Target, a DNA-binding response regulator of the OmpR family: MPETQVKPKVLVADDERVIADTLAIILNQSGFEATAVYSGEKAVETAKTLKPDMLISDVIMTDLNGIDAAIKIRALLPSCKILLFSGQAATADLLDRARVQGHEFEILAKPVHPQDLLARLRS

Starting design, a 79-residue minibinder: SRKVRRLMALILKAFREGVDNVDEIIKALKEVIRDEKRPKLKRSLKRLLRELKEAKKIGPKAILNVGKEILKFLIINNG

Structure prediction before any mutation:
């Protein structure tokens, strides 16, 4: 039944628009249905209607950081697979605080390698 | 860099709106190549430029396929 397979929906959140858009193009050409958003608050808002199967998000965003957005989205969509991009020492502290609050997330190290991203989403 | 981000934006525009002016993308890629000082990366970018020039002869779908390769390369090495 491969011709009728529904593509997994992926929400991509990064306040650097060129990065979010680039990742969405790569995912859309790799068997996913990707939507890019450019802030943490927009990610939470969009998740309510899109109901994505997966979220990939940068941690450092100016309005609502990616960890807080992911916590909110997990509450809305418990089955949503969540991957966070981390490349700074300051994100380690944010991740530790989330862990103390009972939230752990899968991490992809920056720089983002498309083949690593695809492998994580397919696993 | 500003030139890398400009190049990515031009390619993204082509994905959104269709290929309009591939010569502008070629010019932007040449500028990125000119500024690139890392020899392996410069060689890879020159290969992508050759592929883009060949794709121009083929058509919009080929241009977007090479554009995707350029975006993948740039996000790994500049993002």
């Amino acid at each position: 039944m491969p011709e009728t397979q529904v593509k997994p929906k992926v929400l991509v959140a990064d306040d650097e628009r060129v990065i979010a858009d680039t990742l969405a193009i790569i995912l859309n050409q790799s068997g996913f249905e990707a939507t890019a958003v450019y802030s943490g608050e927009k990610a939470v808002e969009t998740a309510k209607t899109l109901k994505p199967d997966m979220l990939i998000s940068d941690v450092i965003m100016t309005d609502l950081n990616g960890i807080d957005a992911a916590i909110k989205i997990r509450a809305l969509l418990p089955s949503c697979k969540i991957l966070l991009f981390s490349g700074q020492a300051a994100t380690a502290d944010l991740l530790d605080r989330a862990r103390v609050q009972g939230h752990e997330f899968e991490i992809l190290a920056k720089p983002v390698h498309p083949q690593d991203l695809l492998a994580r989403l397919r696993s | 860099s500003r030139k890398v981000r400009r190049l990515m934006a031009l390619i993204l525009k082509a994905f959104r709106e269709g290929v309009d002016n591939v010569d502008e993308i070629i010019k932007a890629l040449k500028e990125v190549i000119r500024d690139e000082k890392r020899p392996k990366l410069k060689r890879s970018l020159k290969r992508l430029l050759r592929e883009l020039k060949e794709a121009k002869k083929i058509g919009p779908k080929a241009i977007l396929n090479v554009g995707k390769e350029i975006l993948k390369f740039l996000i790994i090495n500049n993002g």

The site centers on a helical stretch of the target from Val18 to Gln29, flanked by Glu16 and by a loop leading through His113 to Pro114. From binder helix 1, Arg5 forms a salt bridge with target Glu16, while Met8, Leu12 and Phe15 together cover target Val18, Asp21, Thr22 and Ile25. From binder helix 4, Lys68, Leu71, Lys72, Ile75 and Ile76 meet target Ile19, Thr22, Leu23, Ile26, Gln29, His113 and Pro114.

All structures and binding effects described here are computed, not measured. Each candidate introduces mutations into the incumbent, the best binder design up to that point.

## Candidate 1: Ile76Ala

Ile76Ala, compared with the starting design, is predicted to enhance affinity greatly. Isoleucine at this helix 4 position touches target His113 and Pro114, whereas alanine touches only His113. A gain despite less contact suggests that the branched side chain crowds this edge of the site. Ala76 is carried forward.

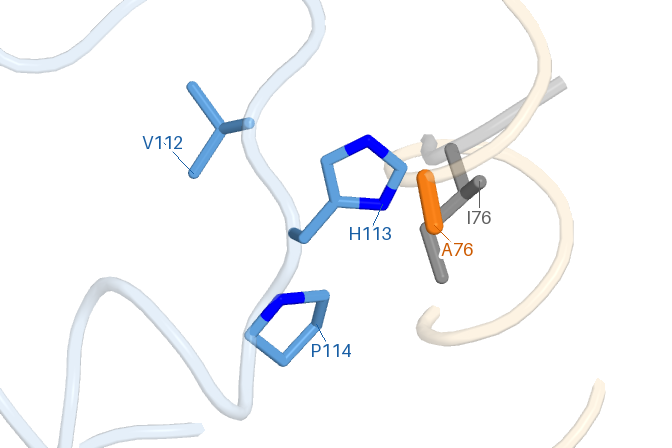
Ile76Ala, with the old side chain in gray, the new one in orange, and target Val112, His113 and Pro114 in blue. In every panel, a dashed line is a polar contact in that particular model; the text counts only contacts that most of the models share.

## Candidate 2: Met8Ser/Leu12His/Asn78Leu

Met8Ser/Leu12His/Asn78Leu leaves the predicted hold on the target far looser than the incumbent's. On helix 1, Ser8 keeps target Val18 but loses Thr22, while His12 retains leucine's contacts and adds a hydrogen bond to Thr22. Loop position 78 has no stable partner either way, and binder Ile75 loses target Ile19. Placing polar groups against a largely nonpolar surface may be the cost, although no mutation is isolated.

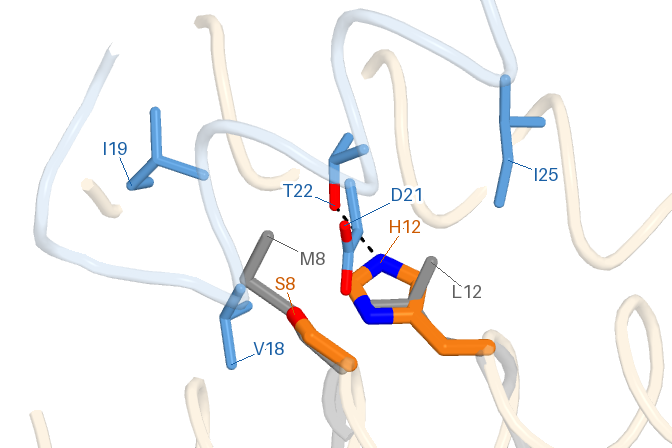
Leu12His and Met8Ser beside target Val18, Asp21, Thr22 and Ile25.

## Candidate 3: Arg5Val

With Arg5Val, the binder is expected to hold the target much less firmly. Short, uncharged valine cannot reproduce the salt bridge from helix 1 to target Glu16. That loss is a plausible cause, but the variant cannot be placed reliably on the target.

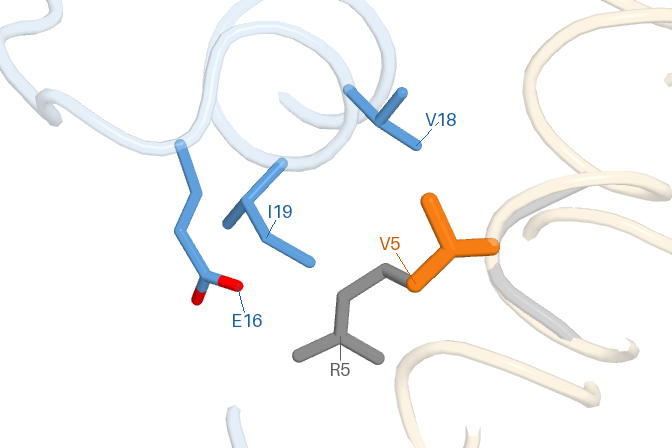
Arg5Val superimposed on the incumbent's pose, near target Glu16, Val18 and Ile19.

## Candidate 4: Arg5Leu

The Arg5Leu mutation severely compromises predicted affinity. Leucine offers more nonpolar surface than valine but still no charge to pair with target Glu16, and the binding geometry is again uncertain. Hydrophobic bulk appears to be no substitute for arginine.

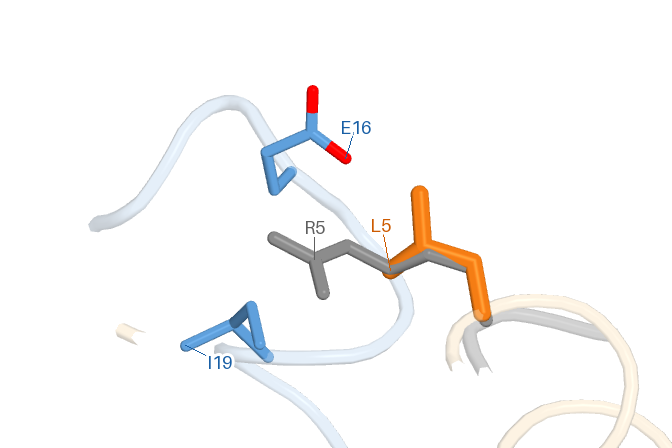
Arg5Leu with target Glu16 and Ile19.

## Candidate 5: Leu12Lys

If Leu12Lys is introduced, the incumbent is predicted to remain by far the better binder. Binder Leu12 lies against target Val18, Asp21 and Ile25. Lysine could in principle pair with the aspartate, but no dependable arrangement emerges, perhaps because its charge would sit between two hydrophobic side chains.

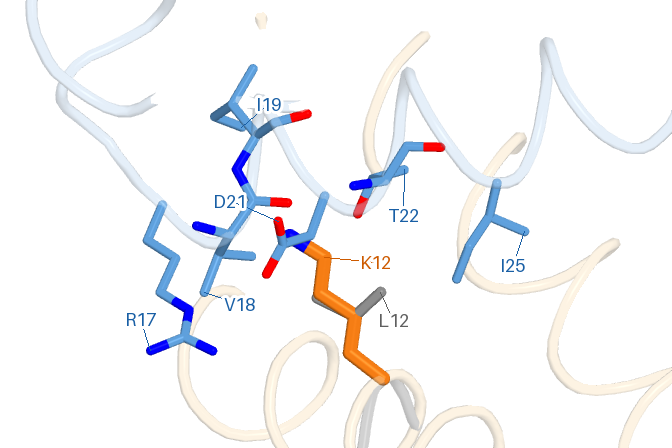
Leu12Lys overlaid on the incumbent's pose, with target Val18, Asp21 and Ile25.

## Candidate 6: Leu12Arg

Computed binding after Leu12Arg is much weaker. The variant has no well-defined placement, so what replaces leucine's packing is unknown. Together with lysine, it suggests that a long cationic side chain suits this position poorly, despite nearby target Asp21.

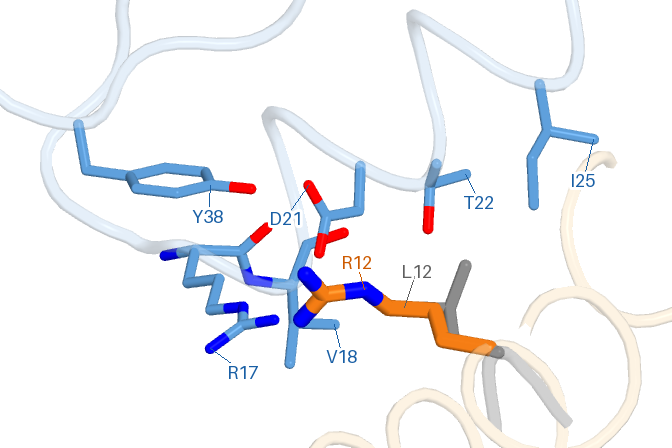
Leu12Arg mapped onto the incumbent's pose, among target Arg17, Val18, Asp21, Ile25 and Tyr38.

## Candidate 7: Arg5Asn/Phe15Tyr/Gly79Val

Arg5Asn/Phe15Tyr/Gly79Val is predicted to reduce affinity sharply relative to the incumbent. Asn5 gives up the salt bridge to target Glu16, terminal Val79 loses glycine's glancing contact with target Pro111, and binder Ile75 loses target Ile19. In return, Tyr15 reaches target Gln29 as well as Ile25, and binder Ala76 gains a backbone-to-backbone hydrogen bond with target Val112. The earlier position 5 variants suggest that removing arginine could be enough to outweigh these additions.

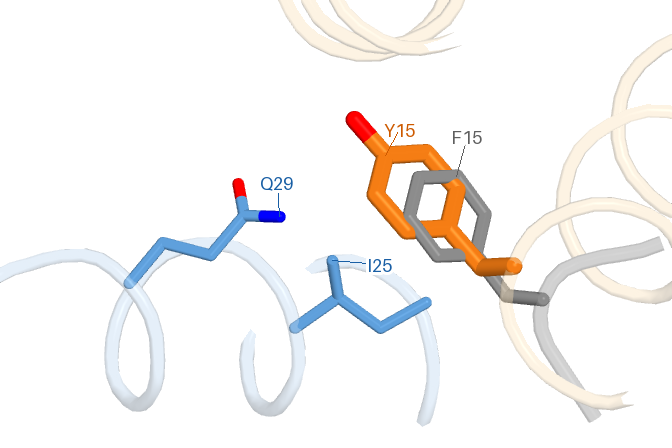
Phe15Tyr beside target Ile25 and Gln29.

## Candidate 8: Arg16Lys

Arg16Lys leaves the modelled hold on the target about as it was. Arginine at this helix 1 position makes no persistent contact, whereas lysine forms a salt bridge with target Asp21. The pair may barely repay the cost of displacing water from its charges. The incumbent is retained.

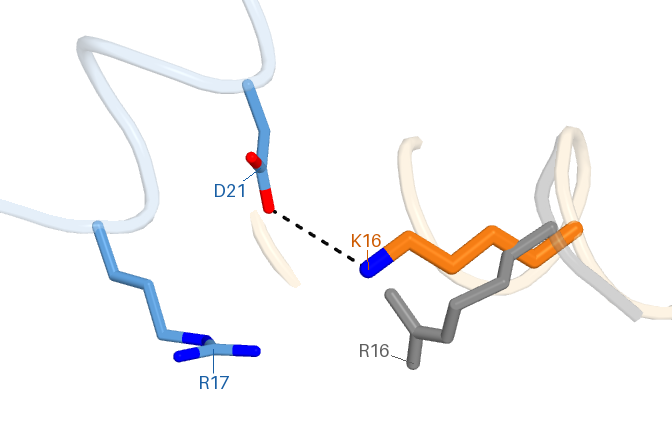
Arg16Lys with target Arg17 and Asp21.

## Candidate 9: Arg5Glu

With Arg5Glu, the binder is predicted to grip the target far less firmly. The salt bridge to target Glu16 disappears, and the new glutamate finds no lasting partner. Like charges may repel, but neutral replacements also fare badly, so loss of arginine is the simpler explanation.

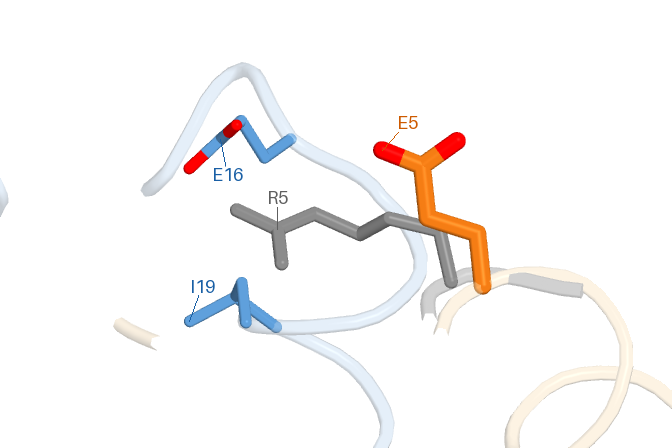
Arg5Glu near target Glu16 and Ile19.

## Candidate 10: Leu12Val

The Leu12Val mutation boosts predicted affinity. Valine keeps target Asp21 and Ile25 but no longer reaches Val18. Binder Met8 also loses target Val18, and binder Ile75 loses target Ile19. These losses do not explain the gain, though a compact nonpolar residue may let helix 1 seat more comfortably. Val12 joins the incumbent.

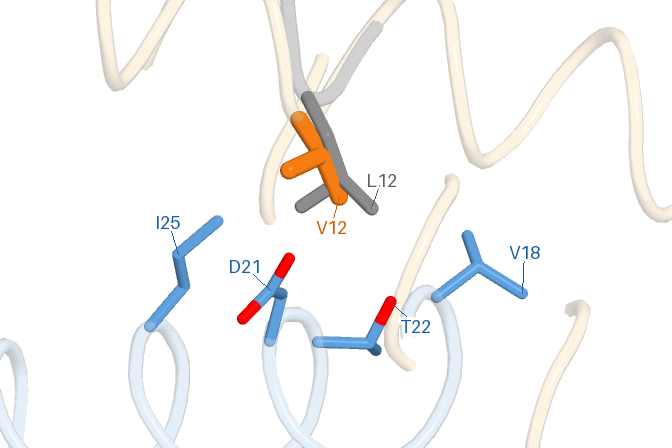
Leu12Val among target Val18, Asp21, Thr22 and Ile25.

## Candidate 11: Arg5Phe/Ala9Val/Val12Leu

If Arg5Phe/Ala9Val/Val12Leu is applied, the incumbent is expected to stay much the stronger binder. The set removes Arg5, which now contacts target Ile19 as well as Glu16, enlarges Ala9, which grazes target Val18, and undoes the preceding gain. The resulting pose is unreliable, and the effect of Val9 cannot be separated from the other changes.

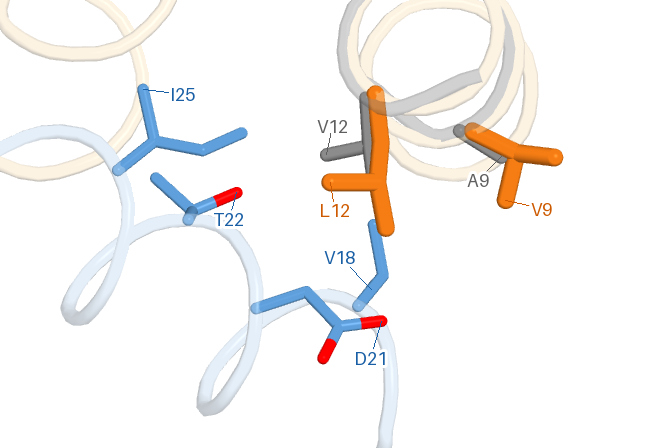
Val12Leu and Ala9Val superimposed on the incumbent's pose, with target Val18, Asp21, Thr22 and Ile25.

## Candidate 12: Lys27Ser

Predicted binding after Lys27Ser is essentially the same. Neither residue engages the target consistently from this position on helix 2, which probably explains the indifference. The mutation is not kept.

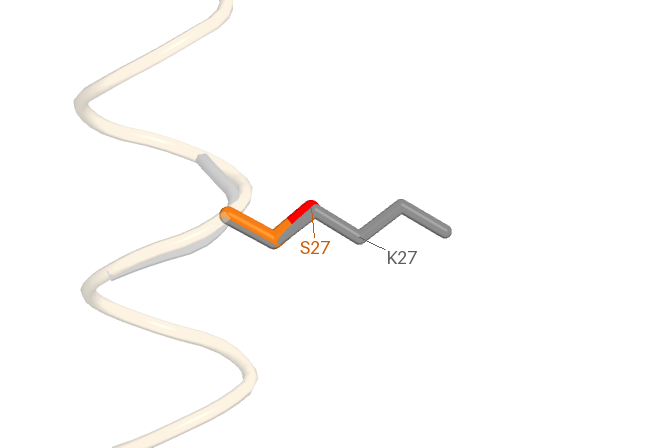
Lys27Ser, with no target residue close enough to draw.

## Candidate 13: Val12Phe

Val12Phe, compared with the incumbent, is predicted to reduce affinity greatly. Valine fits against target Asp21 and Ile25, while the phenylalanine variant cannot be positioned with confidence. The ring is probably too large for a place where valine already outperforms leucine.

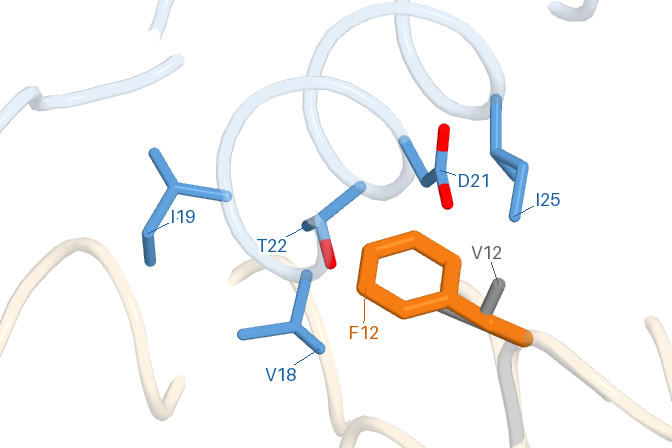
Val12Phe overlaid on the incumbent's pose, beside target Val18, Asp21, Thr22 and Ile25.

## Candidate 14: Asp20Ser

Asp20Ser leaves the computed hold on the target roughly unchanged. This binder loop position has no sustained target contact before or after, so its charge seems to matter little. The incumbent stands.

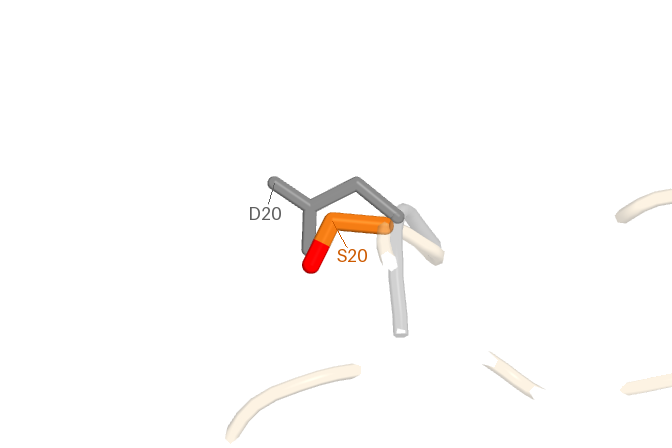
Asp20Ser, with no target residue near enough to appear.

## Candidate 15: Arg16Tyr/Leu71Gln/Ile75Met

With Arg16Tyr/Leu71Gln/Ile75Met, the modelled binder holds the target far less firmly. Binder Arg16 only brushes target Asp21, but on helix 4, Leu71 rests on target Thr22 and Ile25, and Ile75 on target Thr22, Leu23 and Pro114. Polar glutamine and flexible methionine may disrupt this central packing, although the new geometry is unresolved and no single mutation can be blamed.

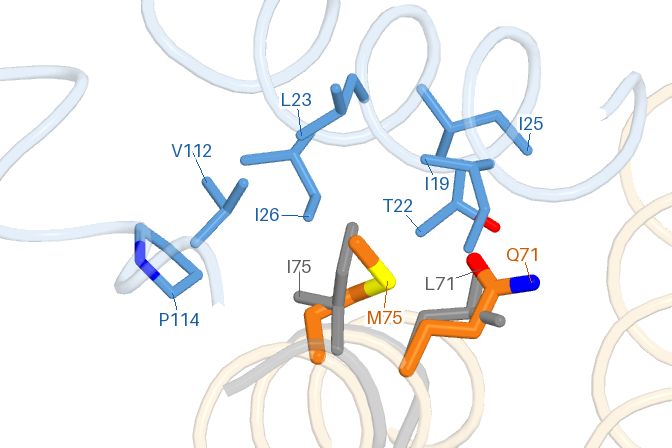
Ile75Met and Leu71Gln mapped onto the incumbent's pose, with target Thr22, Leu23, Ile25 and Pro114.

## Candidate 16: Lys72Phe

The Lys72Phe mutation compromises predicted affinity. Both side chains reach from helix 4 to target Ile26 and Pro114, but binder Ala76 loses its contact with target His113. The rigid ring may displace the helix end where lysine's slender chain does not.

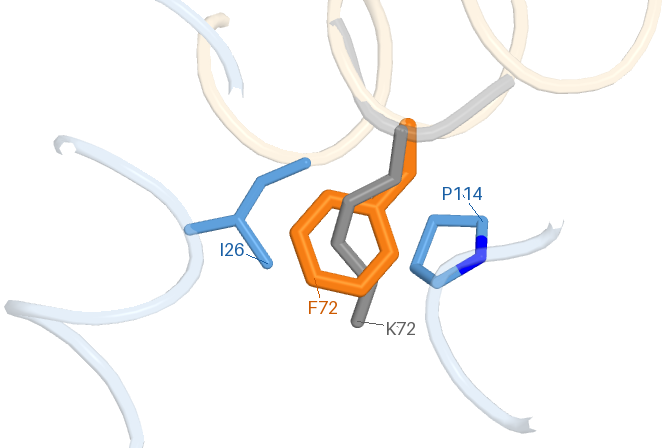
Lys72Phe against target Ile26 and Pro114.

## Candidate 17: Arg16Lys/Lys68Leu/Asn78Pro

If Arg16Lys/Lys68Leu/Asn78Pro is introduced, the incumbent is predicted to be outperformed as a binder. Lys16 turns a marginal contact with target Asp21 into packing and a salt bridge. On helix 4, Leu68 keeps target Gln29 and adds hydrophobic Ile26, while loop residue Pro78 meets target Pro111, where asparagine had no regular partner. Arg16Lys alone was neutral in an earlier background, so the new nonpolar contacts may matter more, but neither is isolated. All three mutations are carried forward.

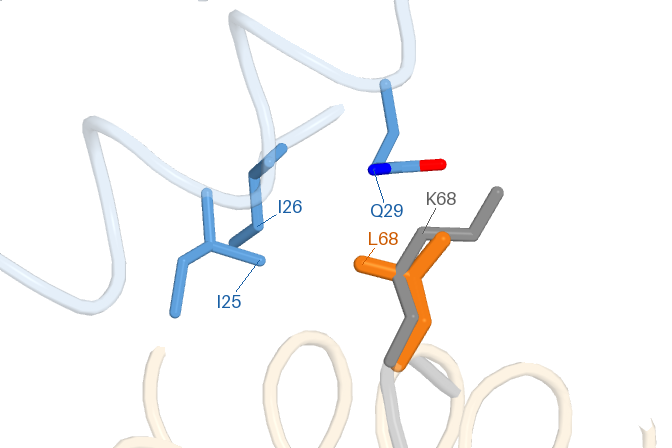
Lys68Leu with target Ile25, Ile26 and Gln29.

## Candidate 18: Val12Leu/Leu71Ile/Ala76Gly

Binding after Val12Leu/Leu71Ile/Ala76Gly is computed to be much weaker. Binder Leu12 and Met8 regain target Val18, but Ile71 keeps only target Thr22, losing Ile25, and binder Lys16 no longer packs against target Asp21. Gly76 exchanges packing on target His113 for a backbone hydrogen bond. Leucine at position 12 has already ranked below valine, and glycine may destabilize helix 4, but the individual shares are unknown.

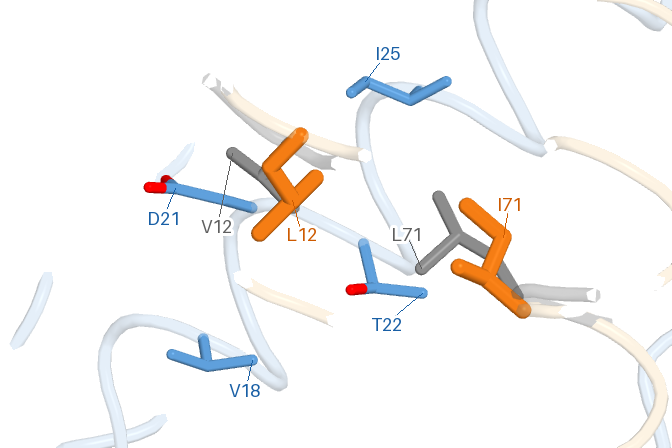
Val12Leu and Leu71Ile beside target Val18, Asp21, Thr22 and Ile25.

## Candidate 19: Ala76Leu

Ala76Leu is predicted to lower affinity relative to the incumbent. Both residues touch target His113, so the contacts alone do not explain the difference. As with the original isoleucine, a large side chain may crowd this end of helix 4.

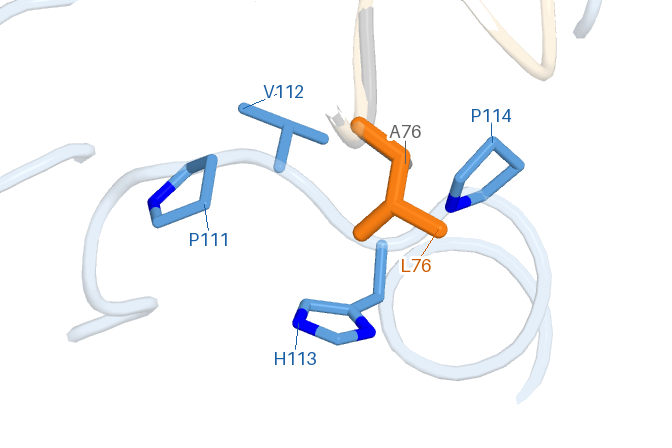
Ala76Leu near target Pro111, Val112, His113 and Pro114.

## The preferred design

Candidate 17 is the best overall, carrying Leu12Val/Arg16Lys/Lys68Leu/Ile76Ala/Asn78Pro. It is predicted to bind far better than the starting design, and its interface is modelled with confidence.

Final sequence: SRKVRRLMALIVKAFKEGVDNVDEIIKALKEVIRDEKRPKLKRSLKRLLRELKEAKKIGPKAILNVGLEILKFLIANPG

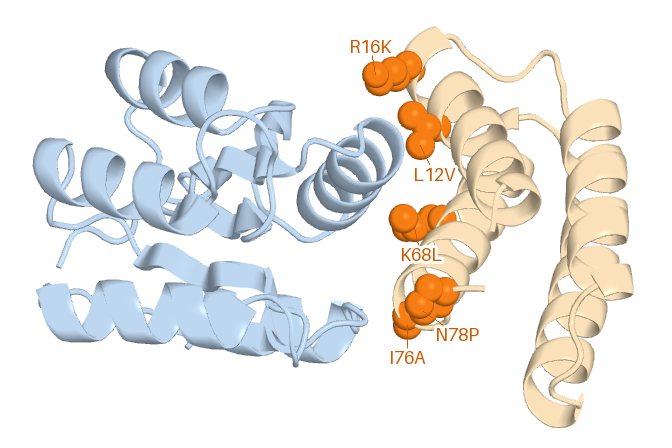
The final complex, with the target in pale blue, the binder in pale orange, and side chains that differ from the start as orange spheres.

The predictions favor a largely nonpolar face on binder helices 1 and 4, edged by positive charges. On helix 1, they favor Arg5 opposite target Glu16, since every replacement tried ranks far lower, and compact Val12 against target Asp21 and Ile25. Binder Met8 and Phe15 add packing on target Thr22 and Ile25, while the bridge from Lys16 to target Asp21 brings no evident gain alone.

On helix 4, the favored arrangement has aliphatic Leu71 and Ile75 around target Thr22, although these are varied only in combinations. Single mutations support lysine over phenylalanine at position 72, and alanine over isoleucine or leucine at position 76. Binder Leu68 and Pro78, favored as part of a set, extend the interface to target Ile26 and Pro111.

The changes to avoid are removal of Arg5, long charged or aromatic residues at position 12, bulk at position 76 and, more tentatively, polar substitutions in the nonpolar center. At positions 12 and 76, predicted affinity is highest with a small nonpolar side chain, even though a larger one can touch more of the target.